Interviewer: The target is the transcriptional repressor TraM from Rhizobium.

Target sequence: MVDKNANARISDSKTVLRPVLGLVEGLDPSQLRDVTIDAILKHRALRDEASASHLHLQDVLSAQARPEEVRFAERGYIGTMIALHAHQTALSTLLDALGYIPEVPPQQLSN

Starting minibinder: QNVSKEQLDKFIKILEKTFPKAAEELKKETDYSPEELRELMFDLLNLEARESGKSEDQVELAYLLFANRLGIDGTKYYPFNFQ

Structure prediction before any mutation:
């Protein structure tokens, strides 16, 4: 038997962070754009951290490391993914408030 | 499971300012499953970005906003995580 309440919540509403809305509600469009750009740059960093943690876990698994080493790498990956997902919800809330997808400064290449 | 028409319409309104061709294509069709619509969206965004010089960041942000409106897990459907 499927839980009707869980399905209804998933299909009918997007996730909104109300504290984020409260923080930006008084900003003019230029200020909101600047805050949104900062959040986009942080998303870029969180994505890179999650990718690095994923690669580390893959290395540990391919080396057939001890179970405790695998669990530690998995914990690290899960932590970076939680941070990334939480930030993505805030970023989606900011984009909705902004009402358009802004141009983003190009990422600097380290090579 | 059905995509909320209200949420899709709101997404299209945001999208059309940056990706007008993708937004127009999305208006034409409402019969896709959520998975089919996600794949179509990804293809439309990448095509328009290539043709119109939109950045990869803008494509990623559009897709992120789209995935959030479907209520999906970002790690399972986030194509930019592991290049």
């Amino acid at each position: 038997m499927v839980d009707k309440n869980a399905n209804a919540r998933i299909s009918d509403s997007k996730t909104v962070l109300r504290p984020v809305l409260g923080l930006v509600e008084g900003l003019d469009p230029s200020q909101l754009r600047d805050v949104t750009i900062d959040a986009i740059l942080k998303h870029r960093a969180l994505r890179d951290e999650a990718s690095a943690s994923h690669l580390h876990l893959q290395d540990v698994l391919s080396a057939q490391a001890r179970p405790e080493e695998v669990r530690f790498a998995e914990r690290g990956y899960i932590g970076t993914m939680i941070a990334l997902h939480a930030h993505q919800t805030a970023l989606s809330t900011l984009l909705d408030a902004l009402g358009y997808i802004p141009e983003v400064p190009p990422q600097q290449l380290s090579n | 499971q059905n995509v909320s028409k209200e949420q899709l319409d709101k997404f299209i309104k945001i999208l059309e300012k940056t990706f007008p061709k993708a937004a127009e294509e999305l208006k034409k069709e409402t019969d896709y499953s959520p998975e089919e619509l996600r794949e179509l969206m990804f293809d439309l965004l990448n095509l328009e970005a290539r043709e119109s010089g939109k950045s990869e960041d803008q494509v990623e942000l559009a897709y992120l906003l789209f995935a959030n409106r479907l209520g999906i897990d970002g790690t399972k459907y986030y194509p930019f995580n592991f290049q």

Designer: All structures and binding outcomes here are computational predictions, and none has been measured.

Interviewer: The first variant changes the binder's lysine 17 to arginine and leucine 61 to alanine. What do the original residues touch?

Designer: Lys17 rests on the target's Tyr100, and Leu61, in the binder's fourth helix, meets target Ile40, Leu91, Leu95 and Ile101. The pair is predicted to strengthen binding and becomes the template, the design that later edits build on. Arg17 keeps Tyr100, while Ala61 retains Ile40 and Leu95. The binder shifts, perhaps because a smaller side chain lets the helix settle.

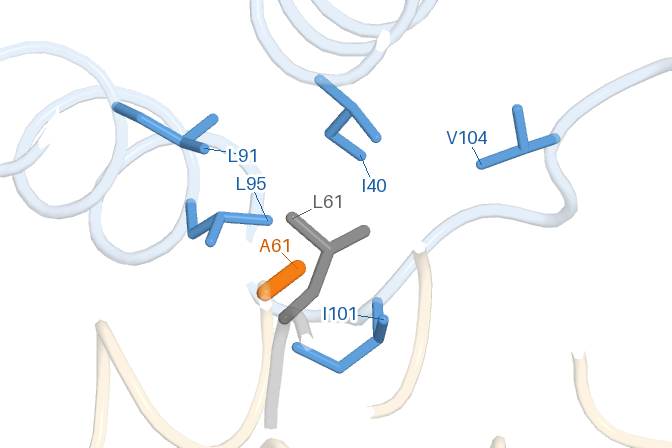
Leucine 61 to alanine near target Ile40 and Leu95, with the old side chain gray, the new orange and target residues blue. Only one of the repeated predictions is pictured each time, with dashes for its possible hydrogen bonds; a bond that most other predictions lack is treated as absent in the text.

Interviewer: What about glutamine 7 to tryptophan with leucine 65 to isoleucine?

Designer: Gln7 grazes the target's Ser13 and Lys14; Leu65 lies against its Ser92 and Leu95. Predicted binding is about the same, so the template stays. Trp7 reaches target Asp12, and Ile65 trades Ser92 for Ile101, apparently an even exchange.

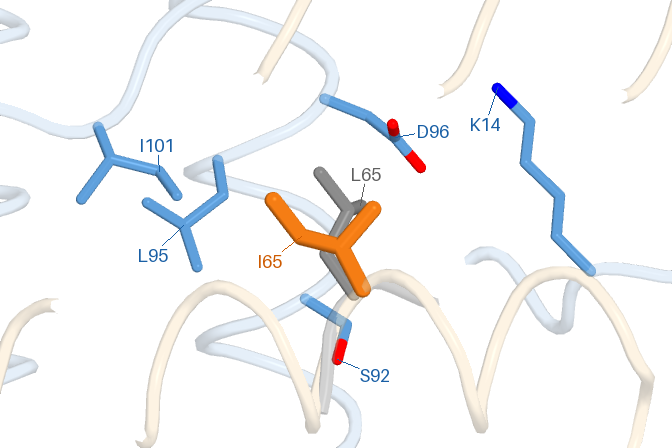
Leucine 65 to isoleucine beside target Ser92, Leu95 and Ile101.

Interviewer: And leucine 64 to histidine with phenylalanine 82 to histidine?

Designer: Leu64 sits against target His43 and Gln88, while Phe82 brushes His54 and Tyr77. The model sees no real difference, and neither edit is kept. His64 hydrogen-bonds to both of Leu64's partners, and His82 loses contact. The new bonds may only replace bonds to water.

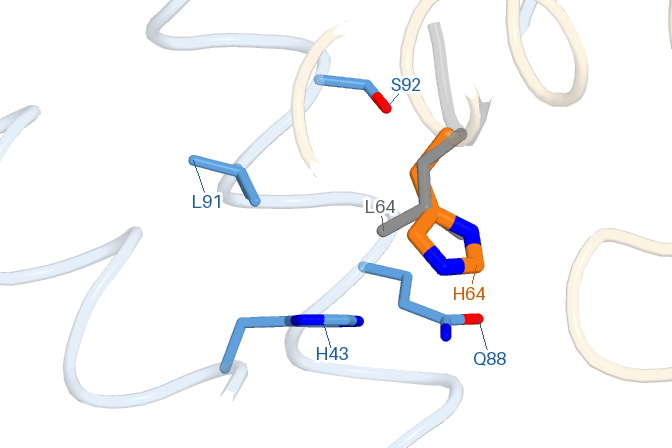
Leucine 64 to histidine beside target His43 and Gln88.

Interviewer: Next is threonine 18 to tyrosine with asparagine 68 to glutamine.

Designer: Thr18 hydrogen-bonds to the backbone of target Ile101, and Asn68 touches target Thr15 and Ser92. This variant is far less likely to bind, by the model, and is dropped. Gln68 keeps its bond to Thr15, but Tyr18 loses the Ile101 bond and the binder moves. A bulky ring probably cannot place its hydroxyl where threonine does.

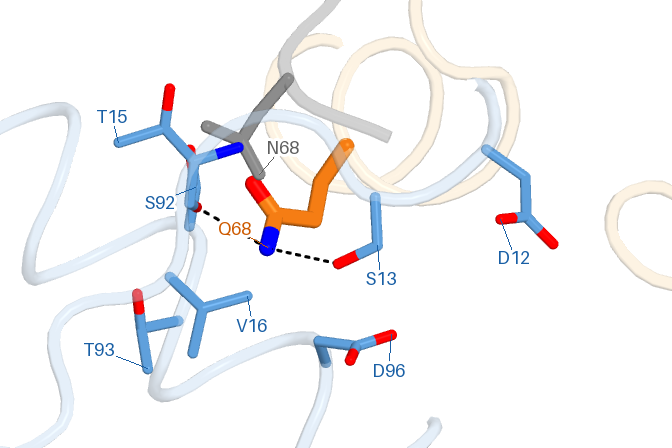
Asparagine 68 to glutamine near target Thr15, Ser92 and Asp96.

Interviewer: How about glutamine 58 to methionine and leucine 64 to isoleucine?

Designer: Gln58 touches target Ile101 and bonds to the Pro102 backbone; Leu64 meets His43, Gln88 and the backbone at Ser92. Together the edits are predicted to strengthen binding, and both enter the template. Ile64 keeps His43 and Gln88, while Met58 lies along target Glu103 and Val104. Binder Lys54 gains a salt bridge to Glu103, and binder Ser55 a hydrogen bond to the Val104 backbone. A firmer hold on this target loop may explain the gain.

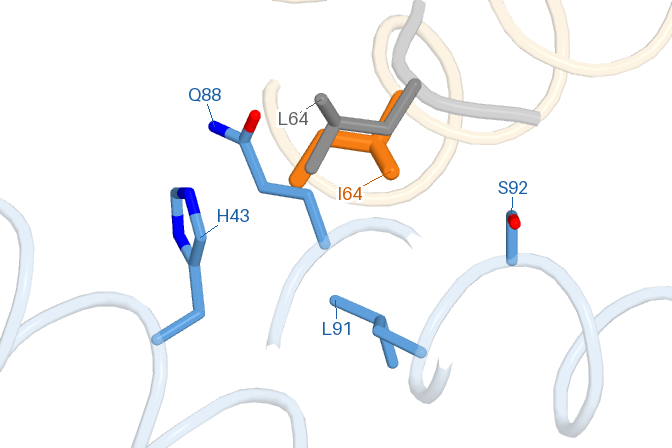
Leucine 64 to isoleucine near target His43, Gln88 and Ser92.

Interviewer: Then glutamate 25 to isoleucine and glycine 74 to leucine?

Designer: Neither original residue has a steady target contact. The model rates the variant more likely to bind, making it the template. Ile25 stays clear, but Leu74 reaches target Gln88, and binder Tyr78 gains target Leu84 as the pose changes. Leucine plausibly covers surface that glycine leaves bare.

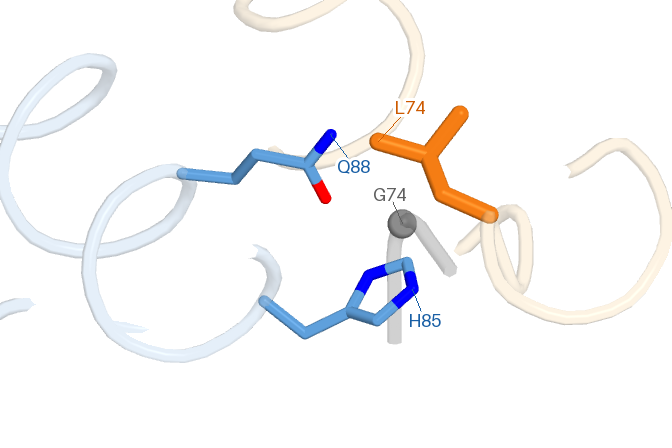
Glycine 74 to leucine near target His85 and Gln88.

Interviewer: What happens with alanine 61 to aspartate and phenylalanine 80 to tryptophan?

Designer: Ala61 touches target Ile40; Phe80 has no lasting partner. Predicted binding weakens sharply, so the template stands. Trp80 spreads across the target from Arg47 to Met81, and Asp61 pairs with target Arg44, but the binder moves and loses the links from its Lys54 and Ser55. A charge beside nonpolar Ile40 may be costly, though the tryptophan could also be responsible.

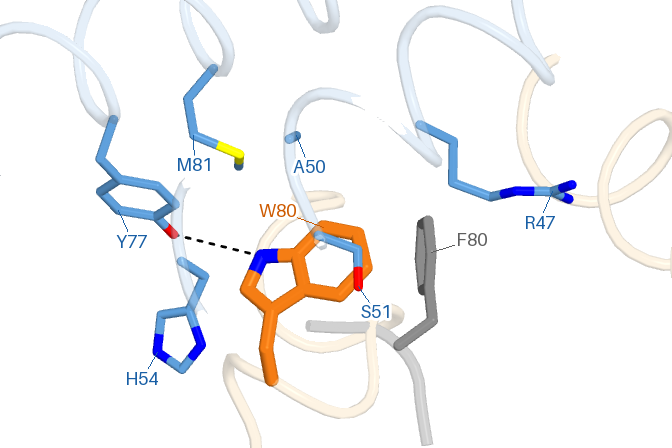
Phenylalanine 80 to tryptophan near target Arg47, His54 and Tyr77, with the old binder laid onto the new pose.

Interviewer: And arginine 17 back to lysine, with leucine 65 to valine?

Designer: Arg17 leans on target Tyr100, and Leu65 on Ser92 and Leu95. The prediction hardly moves, and the template remains. Lys17 keeps Tyr100 and Val65 keeps Leu95. Either basic residue seems to serve, hinting that the first variant's gain came from Ala61.

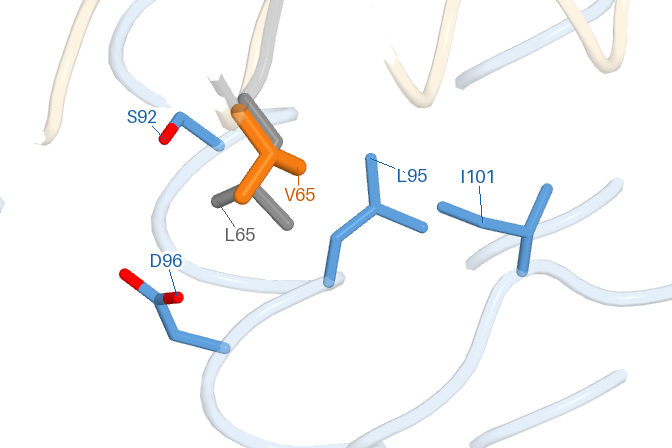
Leucine 65 to valine near target Ser92 and Leu95.

Interviewer: Now arginine 17 to leucine with alanine 61 to tyrosine.

Designer: The originals touch target Tyr100 and Ile40, respectively. The edits are predicted to weaken binding greatly and are discarded. Leu17 still meets Tyr100, while Tyr61 adds target His43, Leu91 and Val104. The binder is displaced, and its Lys54 and Ser55 let go, suggesting that the ring wedges the surfaces apart.

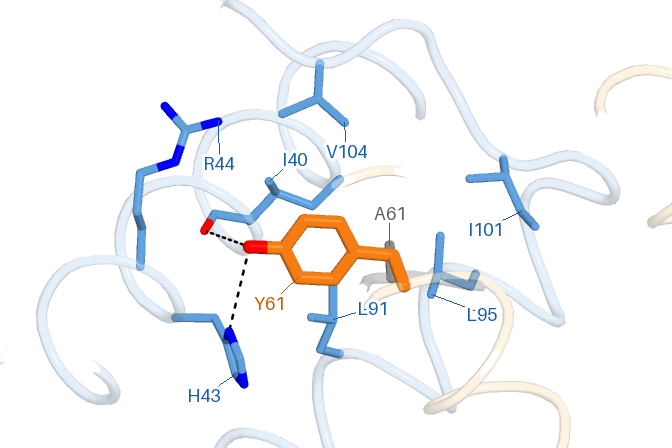
Alanine 61 to tyrosine among target Ile40, His43, Leu91 and Val104.

Interviewer: What of aspartate 57 to phenylalanine and methionine 58 to lysine?

Designer: Asp57 forms a salt bridge with target Arg44, and Met58 covers Glu103 and Val104. By the model, binding becomes much less likely, so neither edit stays. Phe57 touches Arg44 but cannot balance its charge. Lys58 pairs with Glu103, while binder Lys54 and Ser55 lose their links. One new bridge probably cannot repay those losses.

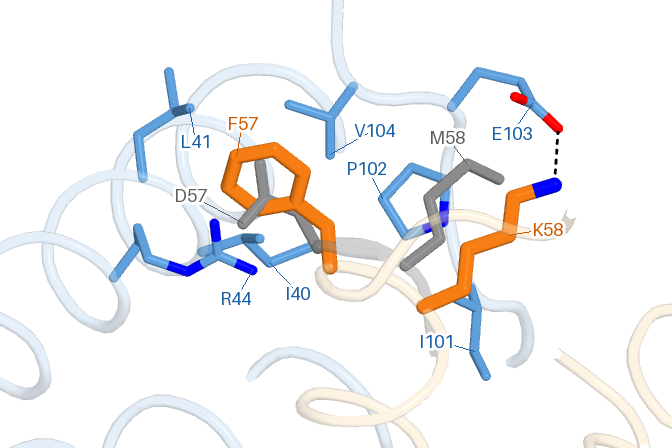
Aspartate 57 to phenylalanine and methionine 58 to lysine near target Arg44, Glu103 and Val104.

Interviewer: Serine 55 to methionine with isoleucine 64 to arginine?

Designer: Ser55 bonds to the backbone of target Val104; Ile64 contacts His43 and Gln88. A large drop in predicted binding leaves the template in place. Met55 touches Val104 and Pro106 but has no hydroxyl for that bond. Arg64 keeps the same partners, yet the binder shifts and its Glu60 loses a salt bridge to target Arg47. Either the missing hydroxyl or the added charge could be responsible.

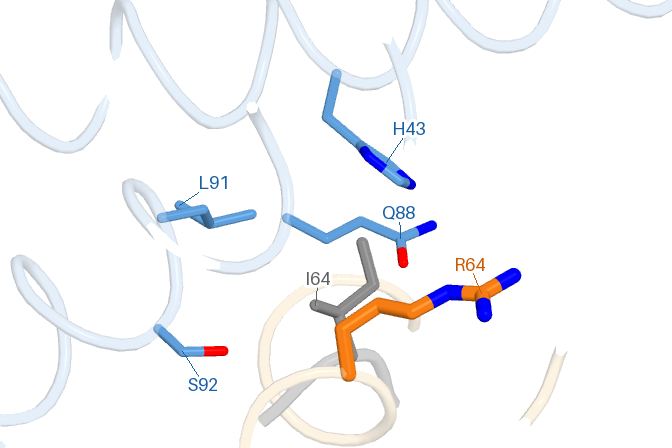
Isoleucine 64 to arginine beside target His43 and Gln88.

Interviewer: How do alanine 61 to valine and leucine 74 to isoleucine fare?

Designer: Ala61 meets target Ile40, and Leu74 meets Gln88. The variant is predicted to weaken binding and is set aside. Val61 adds target Leu91, Ile74 only skims His85 and Gln88, and the pose changes. Branching near the backbone may fit poorly at either site.

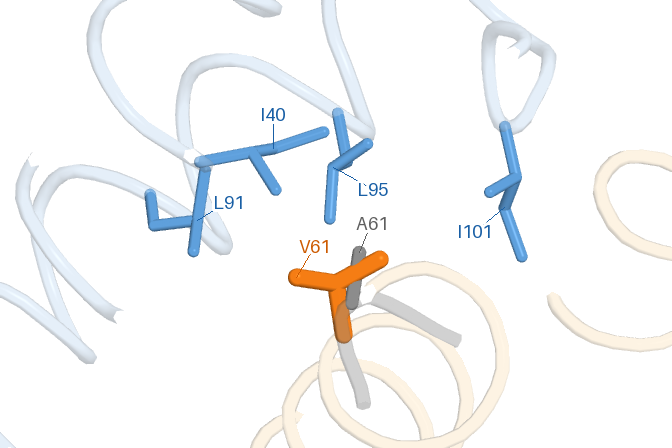
Alanine 61 to valine near target Ile40 and Leu91.

Interviewer: And glutamate 6 to phenylalanine with arginine 69 to methionine?

Designer: Glu6 has no regular contact. Arg69 pairs with target Asp96 but sits near the like-charged Lys14. Predicted binding holds level, and the template is unchanged. Phe6 finds no partner and Met69 gives up the bridge, but binder Lys10 takes over Asp96, which may compensate.

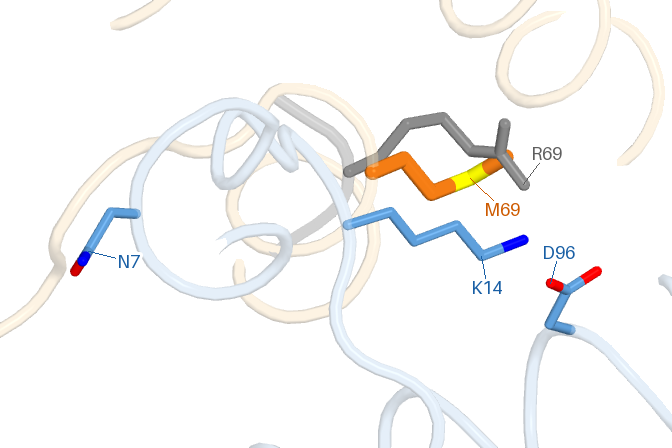
Arginine 69 to methionine near target Lys14 and Asp96.

Interviewer: Next, tyrosine 63 to leucine and leucine 70 to phenylalanine.

Designer: Tyr63 has no steady contact, and Leu70 just brushes target Ser13. The variant is more likely to bind, by the model, and becomes the template. Neither new residue holds the target, so their contacts don't explain it. Elsewhere, binder Pro79 gains a backbone hydrogen bond to target Ser51, and binder Phe80 meets Ser51 and Leu55, perhaps through repacking within the binder.

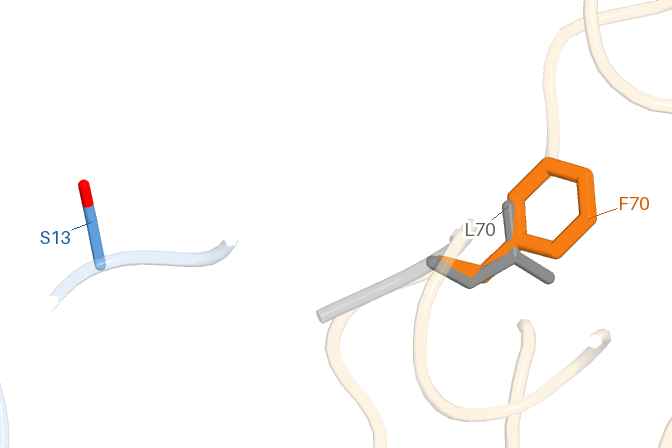
Leucine 70 to phenylalanine near target Ser13.

Interviewer: What about glutamate 60 to glutamine with aspartate 73 to histidine?

Designer: Glu60 touches target His43 and forms a salt bridge with Arg47; Asp73 has no steady partner. Predicted binding weakens, so both edits are dropped. His73 stays clear, and Gln60 scarcely reaches either target residue. Losing the charge is a likely cause, even though binder Glu56 picks up Arg47.

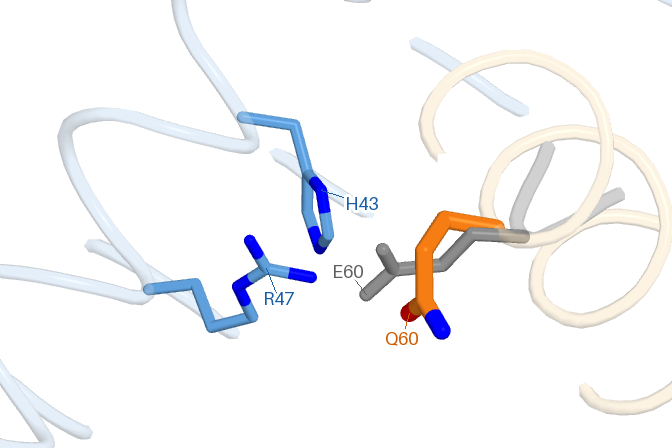
Glutamate 60 to glutamine beside target His43 and Arg47.

Interviewer: And glutamate 60 to aspartate with tyrosine 78 to phenylalanine?

Designer: Glu60 holds those same partners, and Tyr78 touches target His43, Arg47, Leu84 and His85. The model finds this variant less likely to bind, and the template stays. Asp60 keeps the salt bridge, but Phe78 loses Leu84 and His85, and binder Pro79 loses its bond to Ser51. The shorter acid or the missing hydroxyl may loosen the fit.

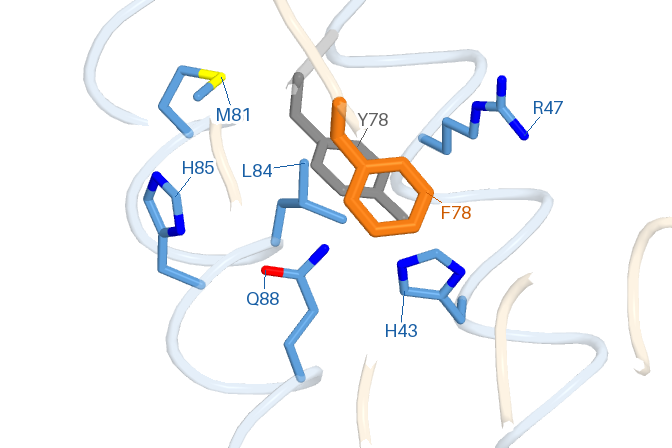
Tyrosine 78 to phenylalanine among target His43, Arg47, Leu84 and His85.

Interviewer: Which design is best overall?

Designer: The current template, predicted to bind far more strongly than the start, with a confidently modelled interface. It carries lysine 17 to arginine, glutamate 25 to isoleucine, glutamine 58 to methionine, leucine 61 to alanine, tyrosine 63 to leucine, leucine 64 to isoleucine, leucine 70 to phenylalanine and glycine 74 to leucine.

Final sequence: QNVSKEQLDKFIKILERTFPKAAEILKKETDYSPEELRELMFDLLNLEARESGKSEDMVEAALILFANRFGIDLTKYYPFNFQ

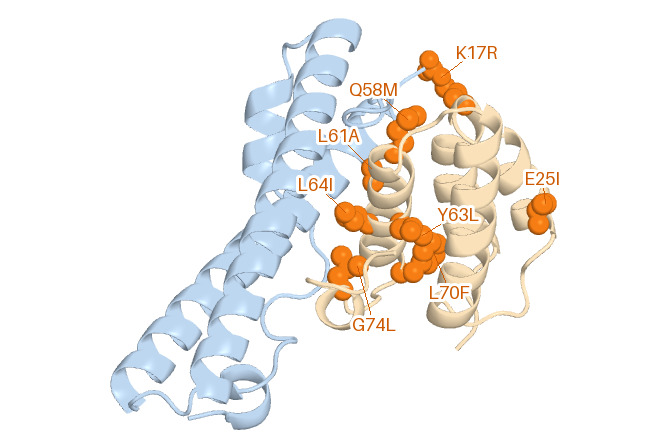
The final complex, with the target pale blue, the binder pale orange and side chains changed from the start as orange spheres.

Interviewer: So what does this target want from a binder?

Designer: The edits came in pairs, so individual preferences are inferred. The predictions favor a helix with small Ala61 against target Ile40, medium nonpolar side chains at 64 and 65, and the acids Asp57 and Glu60 facing target Arg44 and Arg47. They favor gripping the target loop from Tyr100 to Val104, using small hydroxyl residues at binder positions 18 and 55, lysine at 54, methionine at 58 and a basic residue at 17. Binder Leu74 and Tyr78 extend the interface over target Gln88, Leu84 and His85.

They disfavor bulk or charge at 61, removing either acid, and large replacements for Thr18 or Ser55. Extra contacts tend not to help when they cost the hold on that target loop.